Side-chain preferences of a minibinder for an archaeal KaiC domain-containing protein

A phenylalanine in a helix near the C-terminus is the landmark of this site on an archaeal KaiC domain-containing protein. Around it lie aliphatic side chains, aromatic residues on nearby strands, and loops rich in acidic groups. The binder is a helical protein of 71 residues. Its structures and binding outcomes are all computational estimates, and none has been measured.

Target sequence: MVTLLKTGVEGLDSIFKGGVREGSNLLLIGPPGTGKSILTMQFLVEGAKNKEPGLCILYESEIEDYLLYADSLKIPLRKYVDAKIITIIKQSTTVQKIPTFSTPLEQIKKGKVTRIVLDSLTMFGYIHSENTKSFRFEVLKFLSLMKGYTLLATAESADLSIDKHSAKTEEFLFDGVIHVTKIRQESTFERVLNITKIRGQQHLLNIYPFFIEEGGVHVYPDQLPFALISHDENIRSGKKVQKK

Starting binder sequence: SSEESSRTIYAALRELTKMMKAKGFSQEEIYSFQLNDPEFRRLYRQYVRSKDPRRREELLQQMKELIRNLQ

Here is the predicted structure of the unmutated complex.
């Protein structure tokens, strides 16, 4: 029996066929300004609405800035932090190892935490740049400590010239990967979300538009990105619809 | 604005998708139509490029008529 947890992101649960598998580890990757932190806020709030304790491990932003951002979008994160259902831990960028090793791990065990957010895993790589251990090894160690918890970790893909070997190696460490990006189309742009499974099946389309609006990210699972419709080359994906 | 225009474009596409669902088309059939029907793609491309609200409304009505005539 697989328990599914709702993501708290409108439209996303249908793409996941009811939600994310409890105990799975998810990676949310994309450039800055694509809504990664917003998705993490919605994820934690959804758990808190169901009385499921949550933990947020922040590397990049200050706690108050994270809360103010949620406030600006009418995401009730502060309410659940004040009620101590969600705990936010700010970690220094000078920490040489994953912050879940001592204090956060004890709090996870004591609080019966269900949902964990780490924002951002990319800053973790900077912390370990002079370490004898590889960034990949530290990610593996962190994920092993997360067994039994549902994790949503964020990472940046802001620089294609970064000497990452295939990002696919680190992505394979996760049970699921969500890519977010912006596509510029003439005088407009659209934000798109692409879900990659570790052993993904061929789908003709696995990319969805989304907007950042009041309440957070809203994914449109029944819509195609307009860039795909505007493309000159046709793509067939099943039964044709006939005209009168 | 760029973002406001994008919201308008998606609202129109969502309305057209709802019309096809109401006629009993599956999501796969809707995608196939939107990706492959030459007349729909031409109208939609013109819709996306237009900045004139009156022209956009005309194009939207043409796309609606196209959908109404589907089997």
């Amino acid at each position: 029996m697989v328990t599914l947890l709702k993501t708290g992101v409108e439209g996303l649960d249908s793409i996941f066929k009811g939600g994310v598998r409890e105990g799975s580890n998810l990676l949310l990757i994309g450039p800055p300004g694509t809504g990664k932190s917003i998705l993490t806020m919605q994820f934690l709030v959804e758990g808190a609405k169901n009385k499921e304790p949550g933990l947020c491990i922040l590397y990049e932003s200050e706690i108050e800035d994270y809360l103010l951002y949620a406030d600006s979008l009418k995401i009730p994160l502060r309410k659940y932090v004040d009620a101590k259902i969600i705990t936010i831990i700010k970690q220094s960028t000078t920490v040489q190892k994953i912050p879940t090793f001592s204090t956060p791990l004890e709090q996870i065990k004591k609080g019966k935490v269900t949902r964990i957010v780490l924002d951002s895993l990319t800053m973790f790589g900077y912390i370990h740049s002079e370490n004898t251990k590889s960034f990949r090894f530290e990610v593996l160690k962190f994920l092993s400590l997360m067994k039994g918890y549902t994790l949503l970790a964020t990472a940046e893909s802001a620089d294609l010239s970064i000497d990452k070997h295939s990002a696919k190696t680190e992505e394979f460490l996760f049970d699921g990967v969500i890519h977010v990006t912006k596509i510029r189309q003439e005088s407009t742009f659209e934000r798109v979300l692409n879900i990659t499974k570790i052993r993904g099946q061929q789908h003709l389309l696995n990319i969805y538009p989304f907007f950042i609006e009041e309440g957070g990210v809203h994914v449109y699972p029944d819509q195609l990105p307009f860039a795909l419709i505007s493309h000159d080359e046709n793509i067939r994906s099943g039964k044709k619809v006939q005209k009168k | 604005s760029s973002e406001e225009s994008s919201r308008t474009i998606y609202a129109a596409l969502r309305e057209l998708t709802k019309m096809m669902k109401a006629k009993g088309f599956s999501q796969e059939e809707i995608y196939s139509f939107q990706l492959n029907d030459p007349e729909f793609r031409r109208l939609y491309r013109q819709y996306v490029r237009s900045k004139d609200p009156r022209r956009r409304e005309e194009l939207l009505q043409q796309m609606k008529e196209l959908i109404r005539n589907l089997q």

Residues numbered up to 71 belong to the binder, and all higher numbers to the target. Initially, the binder's first helix lies against F189, F211 and the landmark F226, its second against D222, L224 and L228, and its third against F226, I229 and S230. Each variant is made from the current lead, the best design so far, and compared with it.

S6P/Y44F is predicted to bind more strongly than the starting design and becomes the current lead. In the first helix, S6 hydrogen-bonds to the backbone of F189, whereas proline rests against F211. In the third, F44 keeps the tyrosine's contacts with F226 and I229 and adds S230. Both substitutions remove a hydroxyl beside hydrophobic surface, which may ease burial, but their contributions cannot be separated.

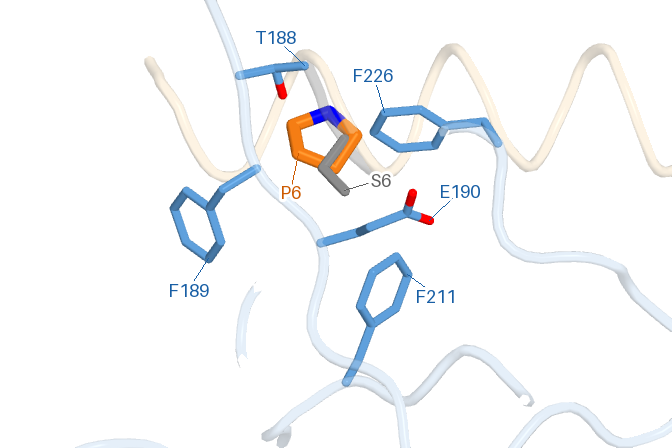
S6P near target F189 and F211, with the old side chain gray, the new one orange and target residues blue. Each close-up shows one of several predicted models, with close polar atoms joined by dashes; the discussion ignores those that don't recur across predictions.

Where I9T/Y10I is made, predicted affinity is preserved, and the lead stands. In the first helix, threonine still meets F226. Isoleucine at position 10 keeps P209 and F211 but gives up the tyrosine's hydrogen bond to E190 and its packing with Q223, P225 and F226. New contacts from R14 to Y220 and Q223 may compensate.

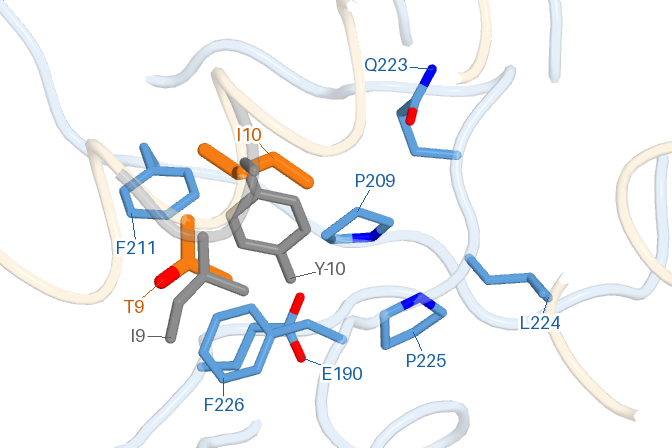
Y10I and I9T with target E190, P209, F211 and F226.

With Y31R, the binder is modelled to bind just as tightly, so tyrosine stays. Arginine at this second-helix position retains the hydrogen bond to the P221 backbone and the contact with L224, losing the packing against D222. A long side chain with a donor at its tip can apparently replace the ring.

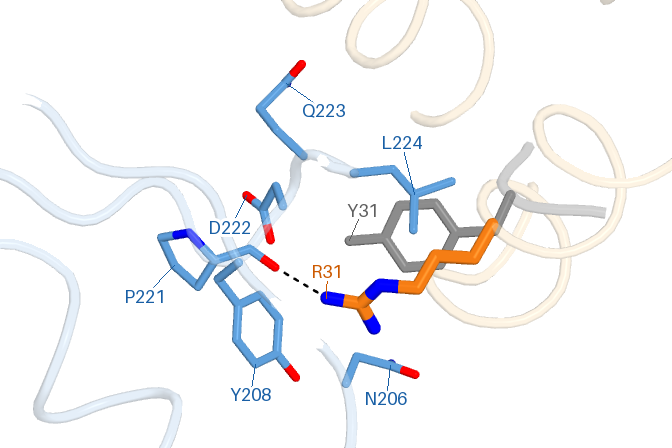
Y31R beside target P221, D222 and L224.

N36H/E39V is predicted to be equivalent to the current lead and is set aside. N36, in the second helix, only grazes R236, and histidine finds no lasting partner. Position 39, in the third helix, has none as either glutamate or valine.

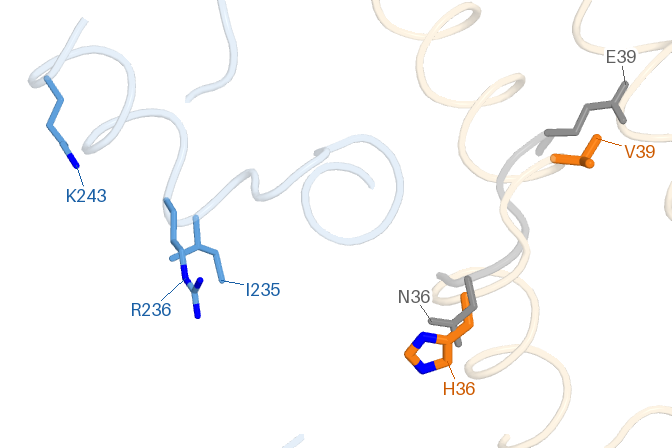
N36H and E39V with target I235, R236 and K243.

Under N69Q, computed affinity again holds level, and asparagine remains. Neither amide at this fourth-helix position engages the target consistently in this comparison, so the extra methylene has little to act on.

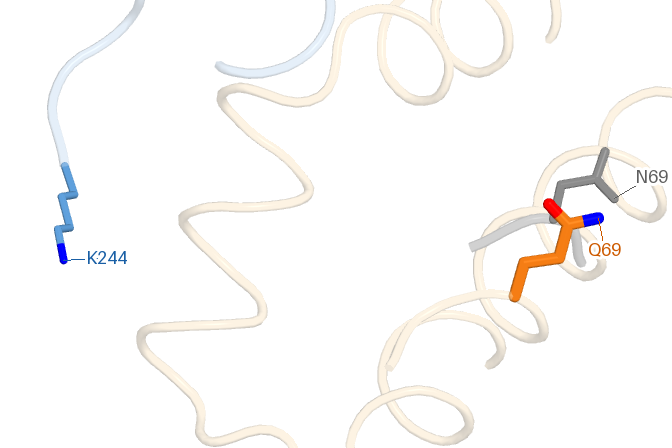
N69Q with target K244.

With S2D, the modelled binder holds the target about as tightly, and the lead is unchanged. The serine, in the N-terminal loop, merely brushes T188 and F189, while aspartate makes no persistent contact. Elsewhere, a salt bridge from K21 to D222 appears and R45 loses its packing with S230, with no net effect.

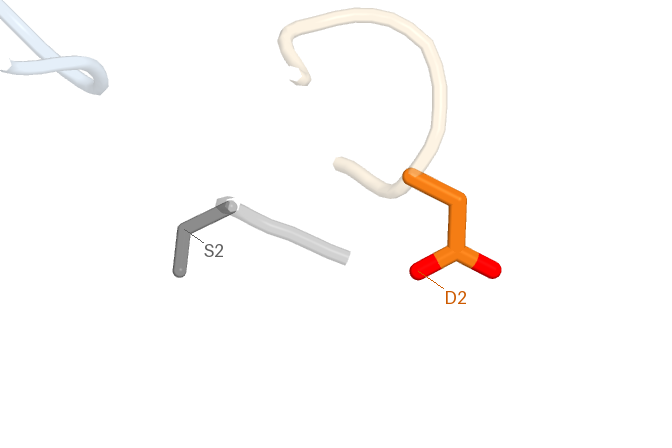
S2D, with the old binder laid onto the new pose and no target residue close enough to draw.

Against the current lead, L66G is equivalent in predicted binding and is not retained. Neither residue has a stable target contact from this fourth-helix position. Glycine generally destabilizes helices, however, so an unchanged interface need not mean an equally stable fold.

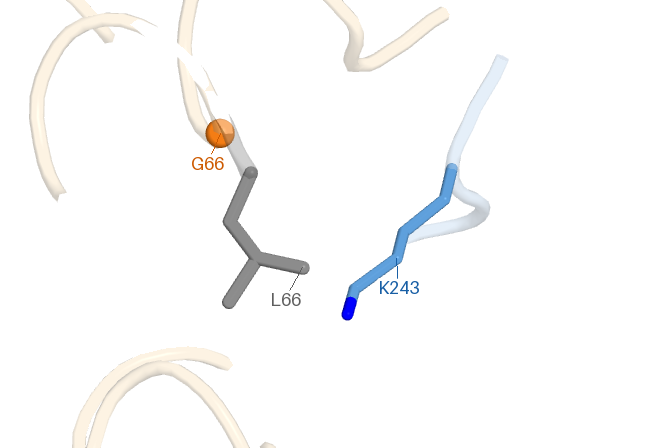
L66G with target K243.

Where Y10H is made, predicted affinity climbs sharply, and the variant becomes the current lead. Histidine gives up the hydrogen bond to E190 and the contacts with P209 and P225, keeps F211, Q223 and F226, and gains Y220. Elsewhere, R7 hydrogen-bonds to the I212 backbone, and K21 and Q27 engage D222. The compact, polar ring plausibly fits among these aromatic and amide groups better than tyrosine, while offering a flat face that isoleucine lacks.

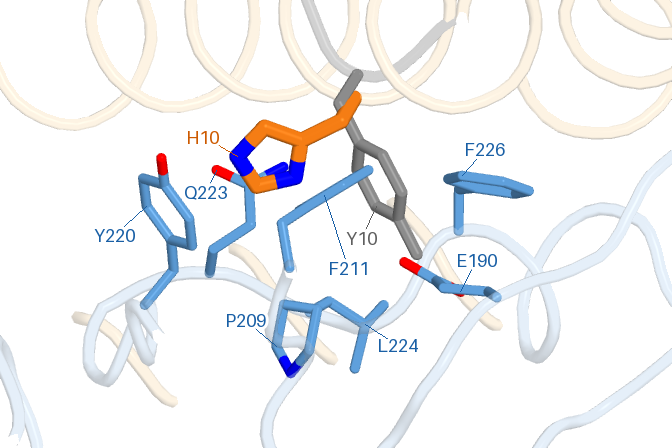
Y10H among target F211, Y220, Q223 and F226.

With T8I, the binder is expected to bind just as tightly, and threonine is kept. Although it lies in the first helix, position 8 has no regular target partner before or after, so the added hydrophobicity appears to go unused.

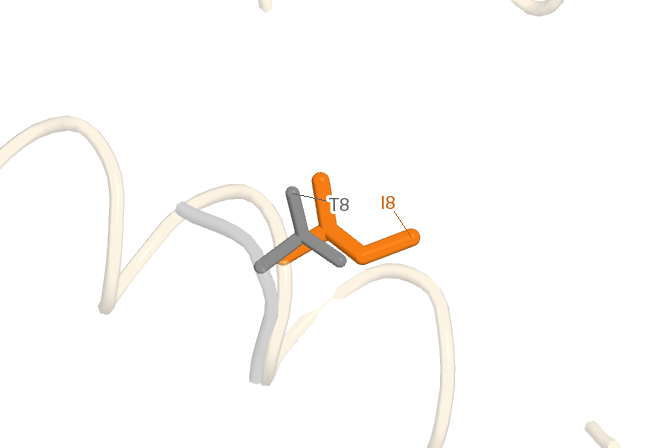
T8I, with no target residue close enough to draw.

L13F/R41M is far weaker than the current lead in the prediction and is discarded. In the lead, L13 of the first helix nestles against Q223, F226 and I229, while R41 of the third hydrogen-bonds to the backbones of I229 and H231. The variant cannot be placed reliably on the target, so its contacts are unknown. Phenylalanine may crowd the leucine's space, and methionine cannot donate those hydrogen bonds.

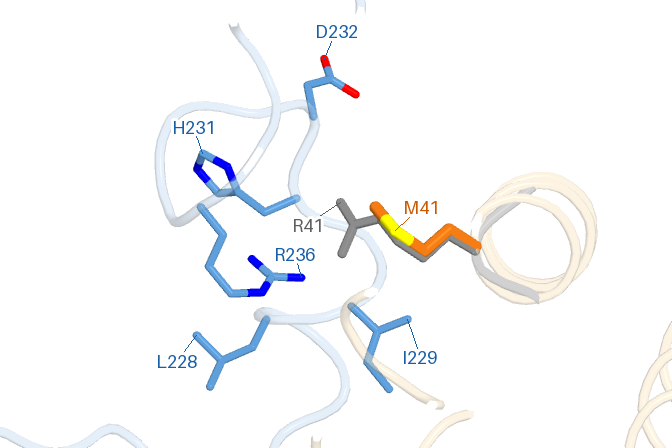
R41M, with the variant laid onto the earlier design's pose, beside target I229, H231 and R236.

Where R49K is made, modelled affinity is maintained, and arginine stays. This third-helix arginine forms a salt bridge with E186 that the shorter lysine does not sustain, suggesting that the pairing contributes little.

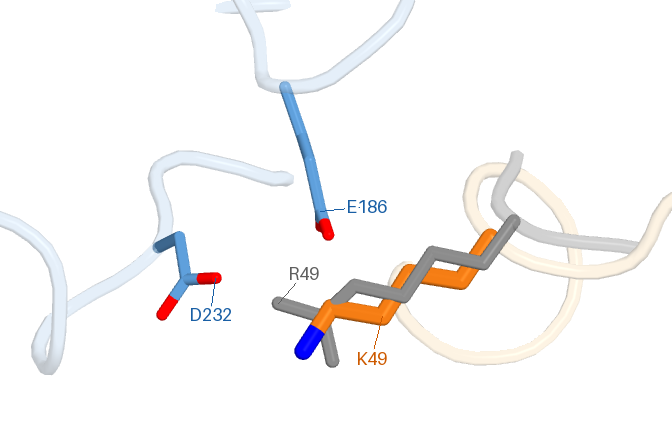
R49K with target E186 and D232.

With K21R/R41L, predicted binding is about as tight, and neither substitution is carried forward. R21, in the first helix, keeps the salt bridge to D222 and adds a hydrogen bond to its backbone. L41 loses the arginine's backbone hydrogen bonds but replaces a like-charge approach to R236 with packing against it. This tolerance points toward L13F as the cause of the earlier loss, although R21 could be compensating here.

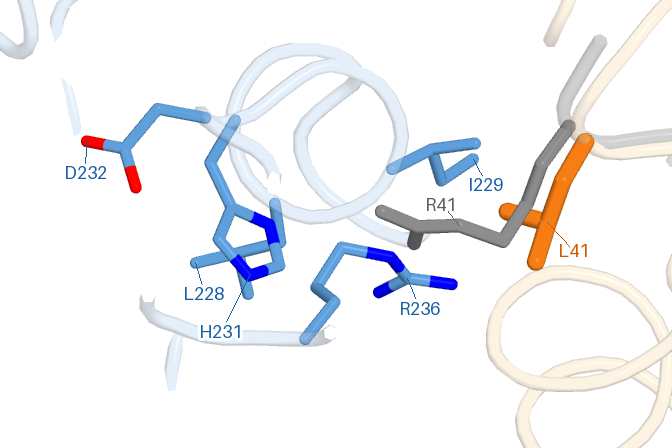
R41L beside target I229, H231 and R236.

Relative to the current lead, I9F/H10I is predicted to be weaker and is dropped. F9 contacts F226 as isoleucine does. I10 retains F211 and F226 and gains P209, but loses Y220 and Q223, while R7 and Y31 lose hydrogen bonds to the target backbone. Removing histidine is a plausible cause, since the earlier isoleucine variant only matched tyrosine, but the bulkier F9 may contribute.

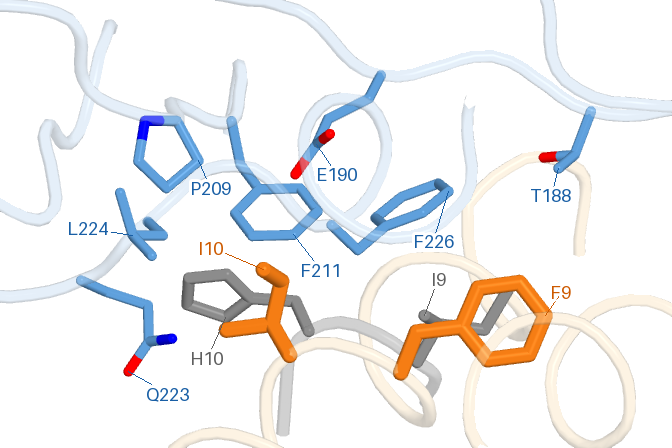
H10I and I9F with target P209, F211, Q223 and F226.

Where Q34M is made, computed affinity rises, giving a new current lead. Both residues touch I229 from the second helix, but methionine offers it a flexible nonpolar chain in place of an amide, probably a better match. T17 also gains a hydrogen bond to Q223, and R45 a salt bridge to D232.

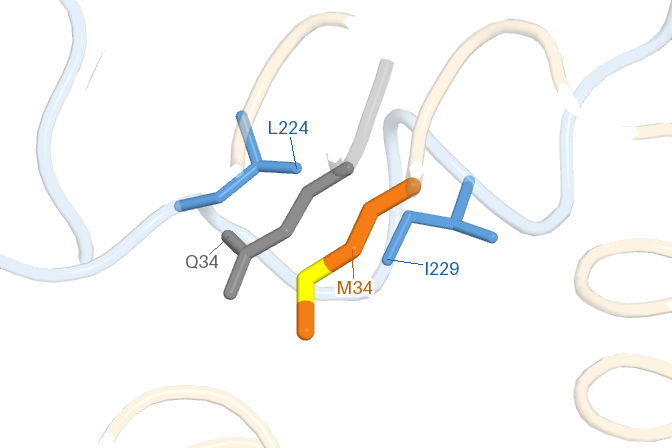
Q34M beside target L224 and I229.

With R49K on this new background, the binder is predicted to bind just as tightly, and the lead stands. Arginine now only skims S187 and lysine only skims E186, as expected of a peripheral position.

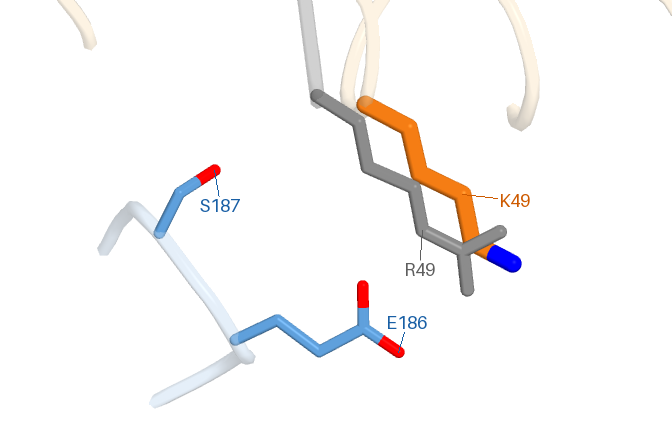
R49K with target E186 and S187.

The best design overall carries S6P/Y10H/Q34M/Y44F and is predicted to bind far more strongly than the start, with a confidently modelled interface.

Final binder sequence: SSEESPRTIHAALRELTKMMKAKGFSQEEIYSFMLNDPEFRRLFRQYVRSKDPRRREELLQQMKELIRNLQ

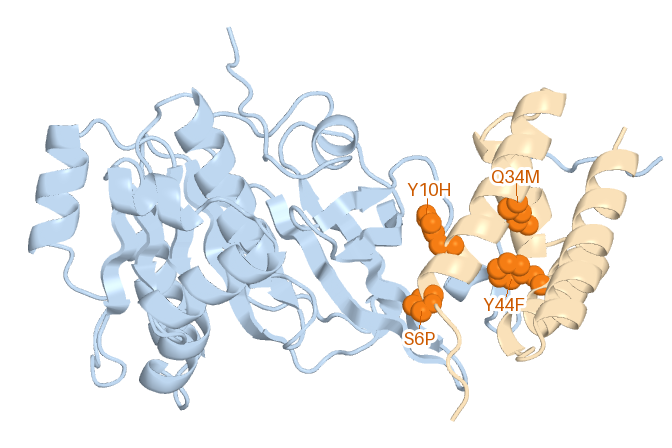
The final complex, with the target pale blue, the binder pale orange and side chains that differ from the start as orange spheres.

For this target, the predictions favor a binder that encloses F226 and I229 with nonpolar side chains: isoleucine at 9, leucine at 13 and 35, methionine at 34, and phenylalanine at 40 and 44, together with proline at 6, which ends up against F189 and F226. The support for P6 and F44 is joint, and L35 and F40 are untested. The clearest preference is for histidine at 10, among F211, Y220, Q223 and F226. Around this core, donors at 31, 41 and 45 meet the target backbone, though 31 and 41 accept alternatives, and positions 2, 8, 36, 39, 49, 66 and 69 offer no predicted gain from the substitutions tried. The predictions argue against replacing H10 with tyrosine or isoleucine and, less certainly because these substitutions come paired with others, against phenylalanine at 9 or 13.